Student: The target is an Activator of Hsp90 ATPase-like protein from Bacteroidota, possibly a single domain of it: MNELTFEINSNEEIWELFDKDLNIIFIHKFLPNEVIKWWKTDLKTQNGTEFKNLSVRQMEMDVQTDLNGLKKILELNTNQLRIYQFEKPVSDTLEIERLPEKNRDLILKQNGLKHFFFVDFEFVTIGSFESEFINGIEHNPKFENRIAERKRILTKQKTGYNNV

The starting design is an 86-residue minibinder: MDFFDALIDEAIRLFPGAEDKVRQFARDNAEYMRKNLNSGNKYYVYQAANKFMKFLKRTAKFDTAQLFGFAQFMKRYLDEHVFPGQ

Co-folded model of the target and the binder:
Amino acid sequence: MNELTFEINSNEEIWELFDKDLNIIFIHKFLPNEVIKWWKTDLKTQNGTEFKNLSVRQMEMDVQTDLNGLKKILELNTNQLRIYQFEKPVSDTLEIERLPEKNRDLILKQNGLKHFFFVDFEFVTIGSFESEFINGIEHNPKFENRIAERKRILTKQKTGYNNV
Amino acid sequence: MDFFDALIDEAIRLFPGAEDKVRQFARDNAEYMRKNLNSGNKYYVYQAANKFMKFLKRTAKFDTAQLFGFAQFMKRYLDEHVFPGQ
């Protein structure tokens, strides 16, 4: 799977990068239970967006939604978001965040995963099974310099250690 | 030395020119930061950590390399000392 990491200034910046043909969105988020209730009720009531709650564990929540719900979640500008775009409905029994590392990519691909977007500490990591999707982001004028800067940082770190 | 002290020290190490701003942020937010970073609660720890990152970026004017280095430090500290085995 091909991946990119770069700095973002808000979650709304990455809205343009989501595949608009894929309307099945799985989201994993760190939320306390009282915030989960407000989050589902307020977002659903205001927009008519459906949120399918797939699991709730200690301070973590898994939901399925659509592009409209995703757009609203990005506007909240929260962090520690794991966003997955699927081409087909996700089974209620698939625990995406608890898959064994060895076969994770294969299982996700077989279940219709196309792209993921992880927002973490002012950075987004974007992965895809489609190299054209990643290539399109790499050449997006808005982000290409940020992507090049991240690659330069990694290259400098490796060269610095090896050339001392 | 606690988690917040470690964050302050690392921020100043990565960007010494921001020391006055970092120490001012630390004074202004000490109660909030120590309460949440030491809570043992994953949500409140990450909420405080994100507030620190936003300060470094927006107010202290850390560049991308400095922010990336700090984010790596933060993640290692969380994995090794705050929530080990996750």
């Amino acid at each position: 799977m091909n991946e990119l990491t770069f700095e973002i200034n808000s979650n709304e910046e990455i809205w343009e990068l989501f595949d608009k043909d894929l309307n099945i969105i799985f989201i994993h988020k760190f939320l306390p239970n009282e915030v989960i209730k407000w989050w589902k009720t307020d977002l659903k009531t205001q927009n008519g967006t459906e949120f399918k709650n797939l699991s709730v564990r200690q301070m973590e929540m898994d939901v399925q939604t659509d592009l409209n719900g995703l757009k609203k979640i990005l506007e909240l500008n929260t962090n520690q978001l794991r966003i997955y775009q699927f081409e087909k409905p996700v089974s209620d029994t698939l625990e995406i965040e608890r898959l064994p590392e060895k076969n994770r990519d294969l299982i996700l691909k077989q279940n219709g995963l196309k792209h993921f977007f992880f927002v973490d500490f002012e950075f987004v990591t974007i992965g895809s099974f489609e190299s054209e999707f990643i290539n399109g982001i790499e050449h997006n004028p808005k982000f290409e310099n940020r992507i090049a800067e991240r690659k330069r940082i990694l290259t400098k770190q490796k060269t610095g250690y090896n050339n001392v | 030395m606690d988690f917040f002290d470690a964050l302050i020290d690392e921020a100043i190490r990565l960007f010494p020119g921001a020391e006055d701003k970092v120490r001012q942020f630390a004074r202004d937010n000490a109660e909030y930061m120590r309460k949440n970073l030491n809570s043992g609660n994953k949500y409140y720890v990450y909420q405080a950590a994100n507030k620190f990152m936003k300060f470094l970026k927006r107010t202290a004017k850390f560049d991308t390399a400095q922010l990336f280095g700090f984010a790596q430090f933060m993640k290692r500290y969380l994995d090794e000392h705050v929530f080990p085995g996750q």

How does it sit?

Tutor: Every structure and outcome here is a computed prediction, with no experiment behind it. The binder docks through helices 3 and 4. On helix 3, Y43 and Y46 lie against the target's F30, N50 hydrogen-bonds to its Q80, and K57 forms salt bridges with its E7 and E122. On helix 4, L67 and F68 meet the target's F123, while T64 and A65 touch its I153. Side chains from both helices surround the target's F121.

Student: What happens in the opening round, with Y46H and L67M?

Tutor: The pair scores far below the starting design, which remains the incumbent. Binder Y46 covers the target's F30, Q80 and F121, and L67 rests on F123; the variant has no reliable docked arrangement. Histidine is smaller and more polar than tyrosine, and methionine more flexible than leucine, so either could loosen the packing against these rings.

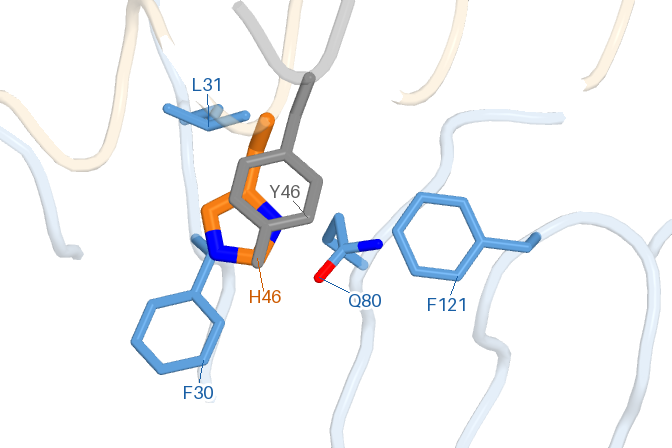
Y46H near the target's F30, L31, Q80 and F121, with the old side chain gray, the new one orange and target residues blue. Throughout, dashed lines are the polar contacts of just the one model drawn; the description keeps to bonds found in a majority of the models.

Student: And N50L alone?

Tutor: It is far inferior by the score. The binder's N50 lies against the target's N79 and F121 and hydrogen-bonds to Q80. Leucine is similar in size but its side chain cannot hydrogen-bond, and the docking becomes uncertain. That suggests this spot suits a polar amide, despite the neighboring ring.

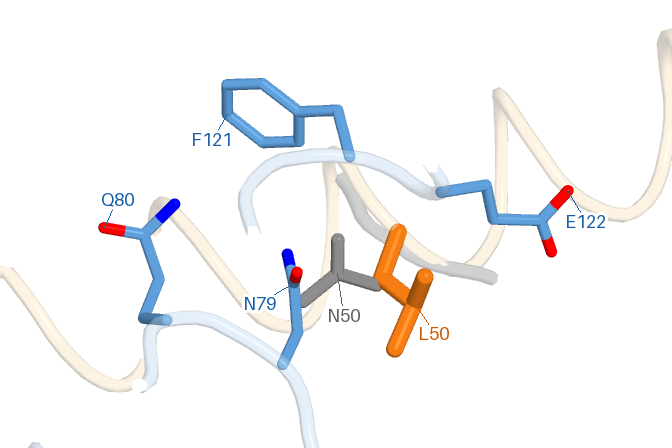
N50L beside the target's N79, Q80, F121 and E122.

Student: How about A49L on helix 3 with F68M on helix 4?

Tutor: This scores plainly above the incumbent and replaces it. L49 touches the target's F121, as alanine does, but offers more nonpolar surface. M68 keeps phenylalanine's contacts with the target's F123 and R150 and adds I153 and L154, perhaps because a flexible chain settles better against that helix. Elsewhere, binder Y43 reaches the target's M59 and binder Q72 hydrogen-bonds to Q157, while binder L78 leaves F121. Both swaps carry forward, and neither can claim the gain alone.

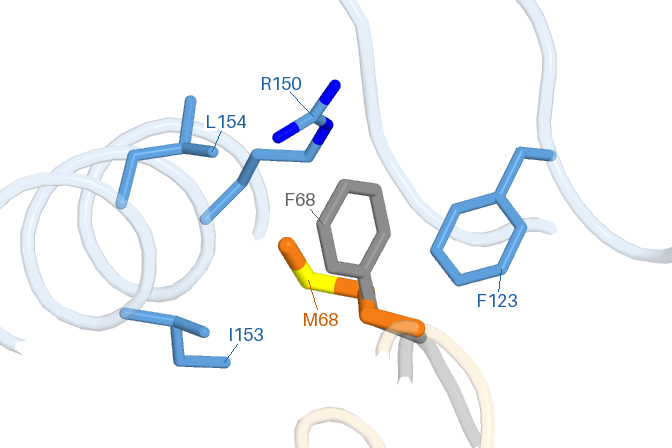
F68M among the target's F123, R150, I153 and L154.

Student: On that background, what do N50D and A65Q do?

Tutor: They score far below it. In the incumbent, N50 hydrogen-bonds to the target's N79 and Q80, and A65 sits against I153. The variant cannot be placed with confidence. Aspartate trades the amide's hydrogen-bond donor for a negative charge near an acidic stretch of the target, while glutamine may crowd I153. Either could be responsible.

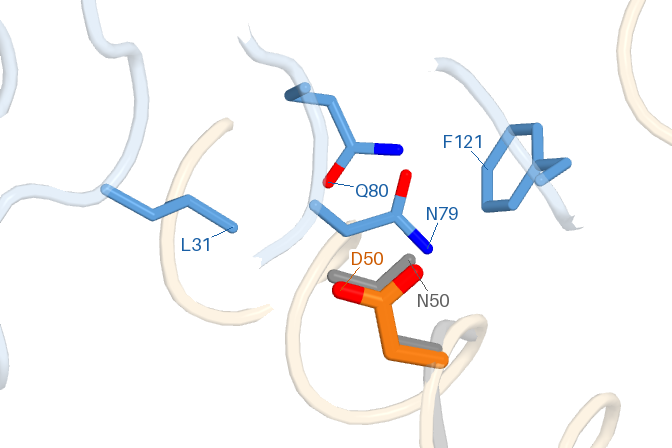
N50D, laid onto the earlier design's pose, with the target's L31, N79, Q80 and F121.

Student: What about Y43F with Q72P?

Tutor: By the score, that is far inferior. Y43 lies against the target's L31, N33 and M59, and Q72 bonds to Q157; afterward, no dependable complex emerges. Phenylalanine removes only a hydroxyl, whereas proline removes the bonding amide and may kink helix 4. Proline is the likelier culprit, though the pairing leaves that unproven.

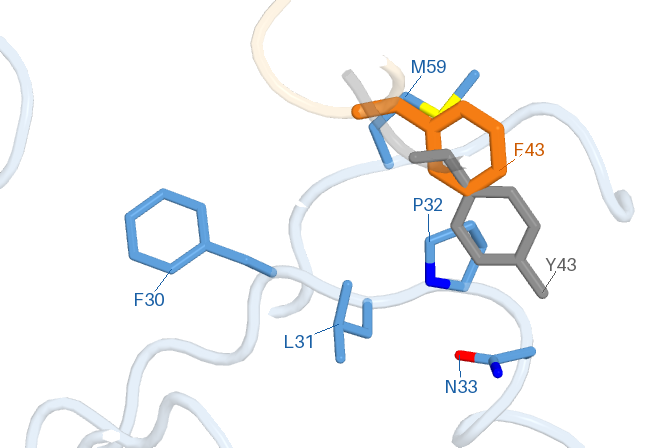
Y43F beside the target's F30, L31, P32, N33 and M59.

Student: Suppose the swap is M74G.

Tutor: The design falls far below the incumbent's score. Binder M74 touches the target's F121, while glycine makes no lasting contact. Other links vanish too: binder Y43 with target M59, N50's hydrogen bond to Q80, and Q72's to Q157. Such scattered losses suggest that glycine, a poor helix former with no side chain, unsettles how the binder supports its binding face.

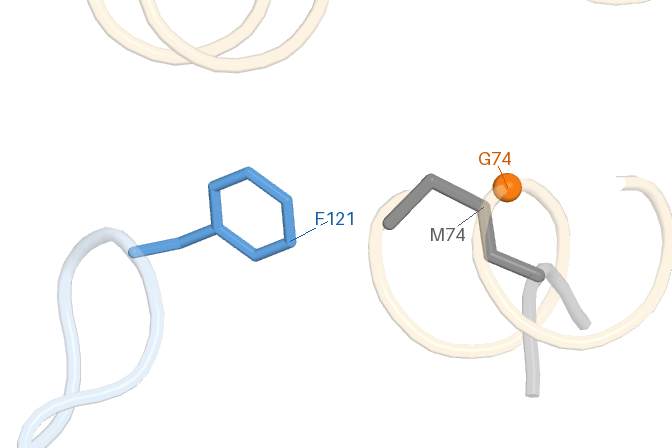
M74G next to the target's F121.

Student: And T64P, also on helix 4?

Tutor: It too scores far below. Threonine hydrogen-bonds to the target's E7 and nestles against E149 and I153. With proline, the binder's placement is unreliable. Losing the hydroxyl is a plausible cause, and proline's rigid backbone may contribute.

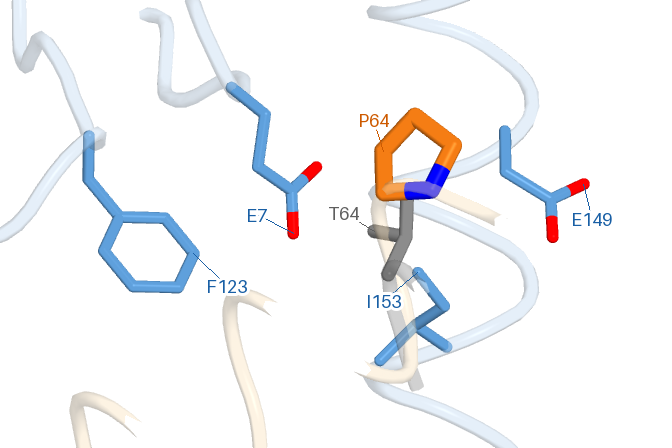
T64P with the target's E7, F123, E149 and I153.

Student: How does N41G with K57S fare?

Tutor: The incumbent is far superior by the score. N41, in a binder loop, only grazes the target's M59. K57 pairs with E7 and E122 and hydrogen-bonds to N9 and the backbone of I8. The variant has no trustworthy docking. Serine lacks both the charge and the reach for that network, making it the stronger suspect, although glycine could also loosen the loop.

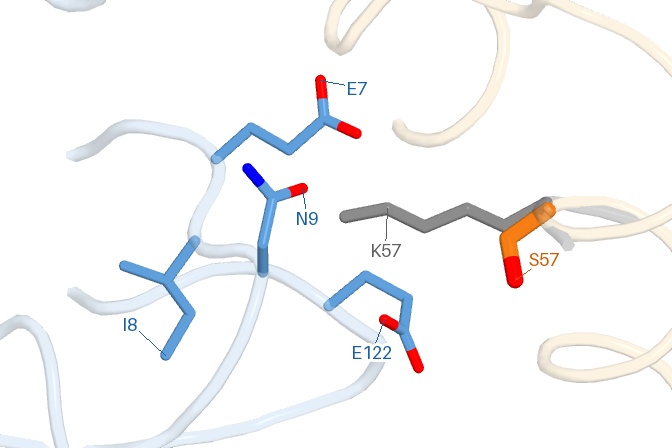
K57S, laid onto the earlier design's pose, facing the target's E7, I8, N9 and E122.

Student: What comes of N50K and M74I?

Tutor: Together they score far below the incumbent. Both original residues touch the target's F121, and N50 also bonds to N79 and Q80; the new pair leaves the binding mode unresolved. Lysine may be too long for the amide's niche. Since N50L is damaging by itself, position 50 is suspect, and we learn little about isoleucine at 74.

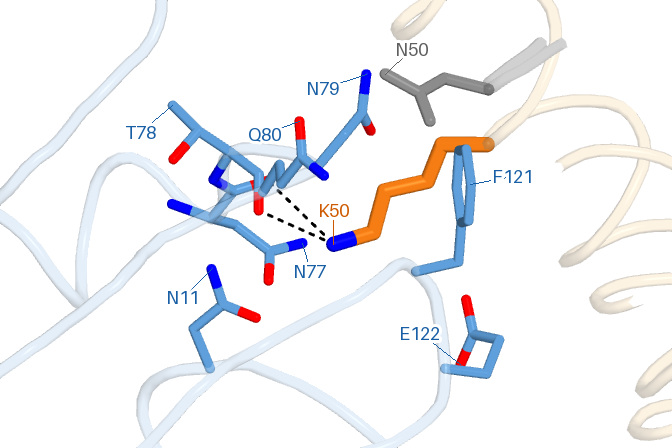
N50K near the target's N79, Q80, F121 and E122.

Student: And Y43Q with L49F?

Tutor: That combination is far inferior by the score. Y43's contacts with the target's L31, N33 and M59, and L49's with F121, give way to an uncertain arrangement. Glutamine lacks tyrosine's broad, flat surface, and phenylalanine may be too bulky beside F121. Their effects cannot be separated.

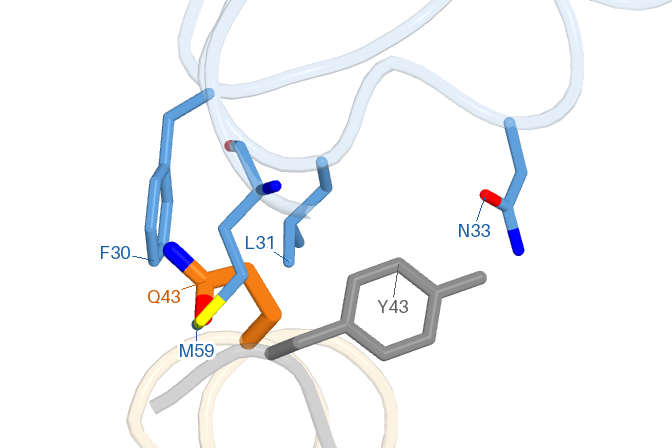
Y43Q, laid onto the earlier design's pose, with the target's F30, L31, N33 and M59.

Student: What if helix 3 takes Y46E and L49P?

Tutor: It scores far below the incumbent. Y46 spans the target's F30, L31, Q80 and F121, with L49 also on F121, but the variant finds no convincing seat. Glutamate brings charge to a largely nonpolar patch, and proline interrupts the helix's backbone hydrogen bonds. Either might be enough.

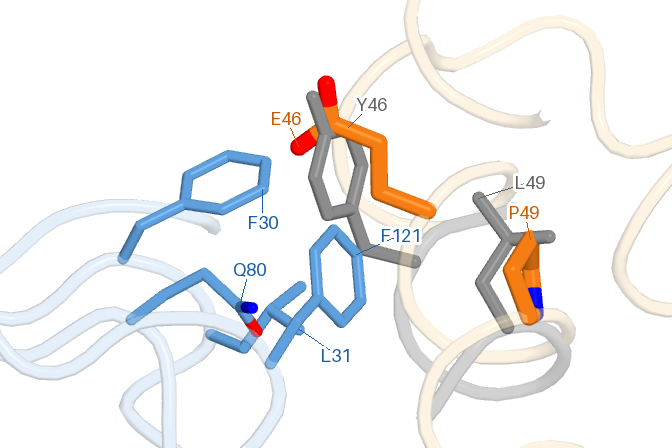
Y46E and L49P, laid onto the earlier design's pose, by the target's F30, L31, Q80 and F121.

Student: What does Y43V do on its own?

Tutor: Valine is far inferior by the score, and the complex is no longer confidently modelled. It is nonpolar, but probably too short to cover the target's L31, N33 and M59 as tyrosine does. Here the loss belongs to position 43, although it doesn't tell us whether the ring or the hydroxyl matters more.

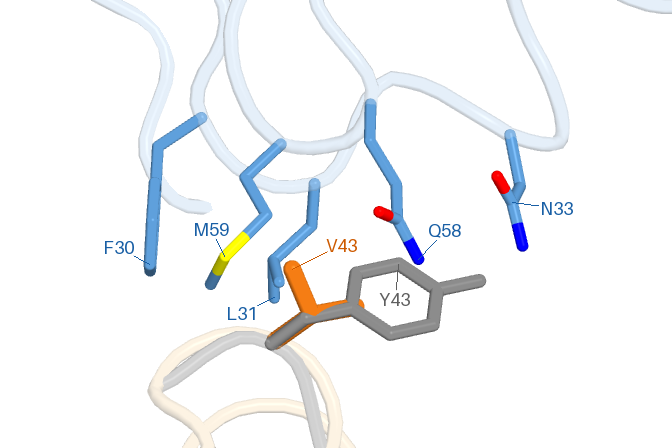
Y43V, laid onto the earlier design's pose, near the target's F30, L31, N33, Q58 and M59.

Student: How about Y46M with M74Y?

Tutor: Those swaps score far below the incumbent. Both original residues touch the target's F121, with Y46 extending to F30, L31 and Q80. Exchanging them leaves the docking in doubt. Methionine may not replace the ring's coverage, or tyrosine may not fit at 74. Every design lacking Y46 so far fares badly, but each carries another swap.

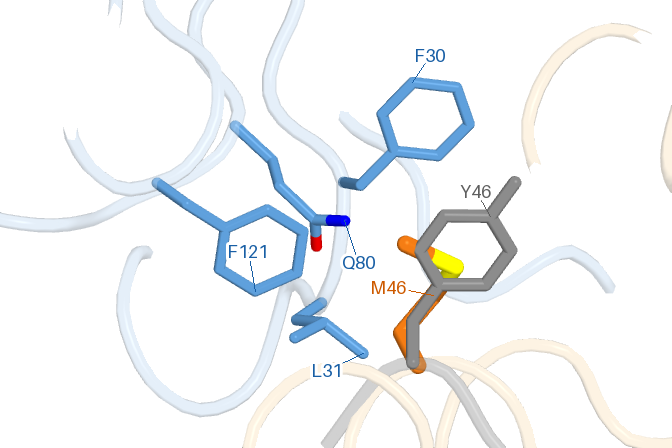
Y46M with the target's F30, L31, Q80 and F121.

Student: And K75H?

Tutor: It is plainly superior by the score and becomes the incumbent. K75 forms a salt bridge with the target's D120 in the starting design, but has no persistent contact in the design carrying L49 and M68. Histidine hydrogen-bonds to D120 and rests against F121. Its shorter, stiffer side chain may hold a polar group in place better. Meanwhile, binder K54 gains a salt bridge with the target's E122, and Y43 trades M59 for F30.

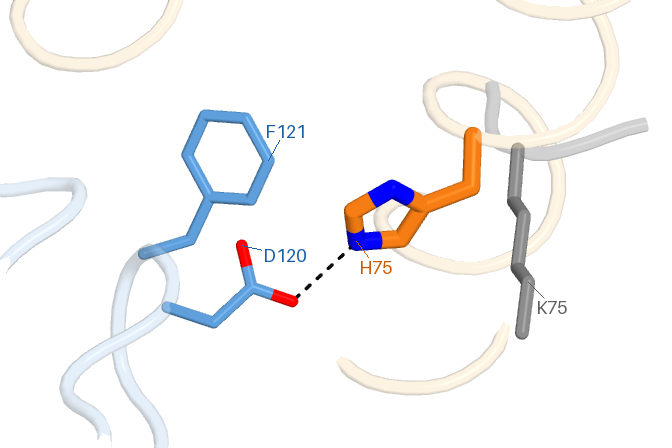
K75H beside the target's D120 and F121.

Student: With H75 in place, what about A71L and M74V?

Tutor: The pair scores plainly above the incumbent, and both swaps are kept. Alanine only brushes the target's F123, whereas L71 lies against D120, F121 and F123, apparently filling spare room. V74 has no stable target contact, binder H75 loses F121, and binder M53 loses E122. Leucine looks like the source of the gain, but neither swap is isolated. Position 74 evidently need not touch F121 in this design, consistent with glycine's problem being structural.

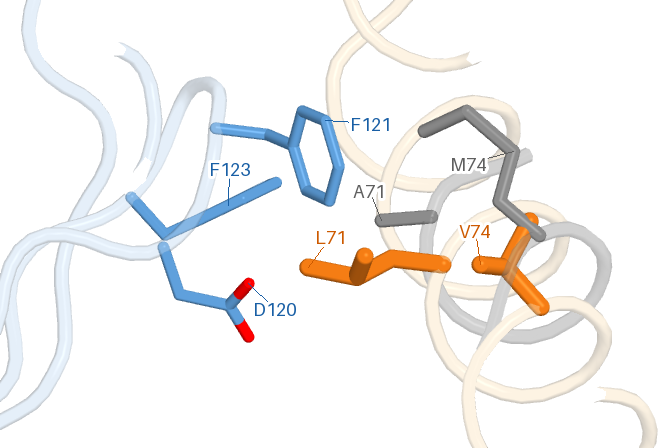
A71L and M74V near the target's D120, F121 and F123.

Student: Which design is best overall?

Tutor: That last one, carrying A49L, F68M, A71L, M74V and K75H. It scores far above the start, and its predicted interface is confident. Its sequence is: MDFFDALIDEAIRLFPGAEDKVRQFARDNAEYMRKNLNSGNKYYVYQALNKFMKFLKRTAKFDTAQLMGFLQFVHRYLDEHVFPGQ

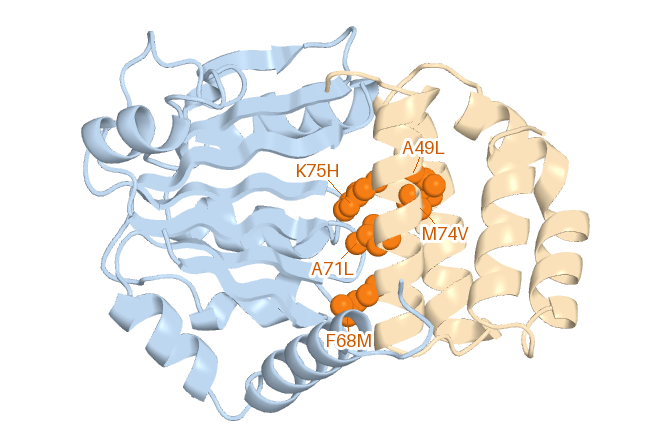
The final complex, with the target pale blue, the binder pale orange and side chains that differ from the start as orange spheres.

Student: So what does this target want from a binder?

Tutor: The predictions favor nonpolar coverage of its F121 and F123, supplied by binder Y46, L49, M53, L67, M68 and L71, with M68 also reaching I153 and L154. Tyrosine at 43 suits the target's L31 and M59. Around that core, they favor well-placed polar groups: the N50 amide beside N79, T64 bonding to E7, H75 bonding to D120, and lysines at 54 and 57 facing E122, with K57 also reaching E7.

Single swaps argue against valine at 43, leucine at 50, proline at 64 and glycine at 74. Less directly, paired swaps caution against replacing Y46, shortening K57, putting charge at 50, or adding proline elsewhere in the contact helices.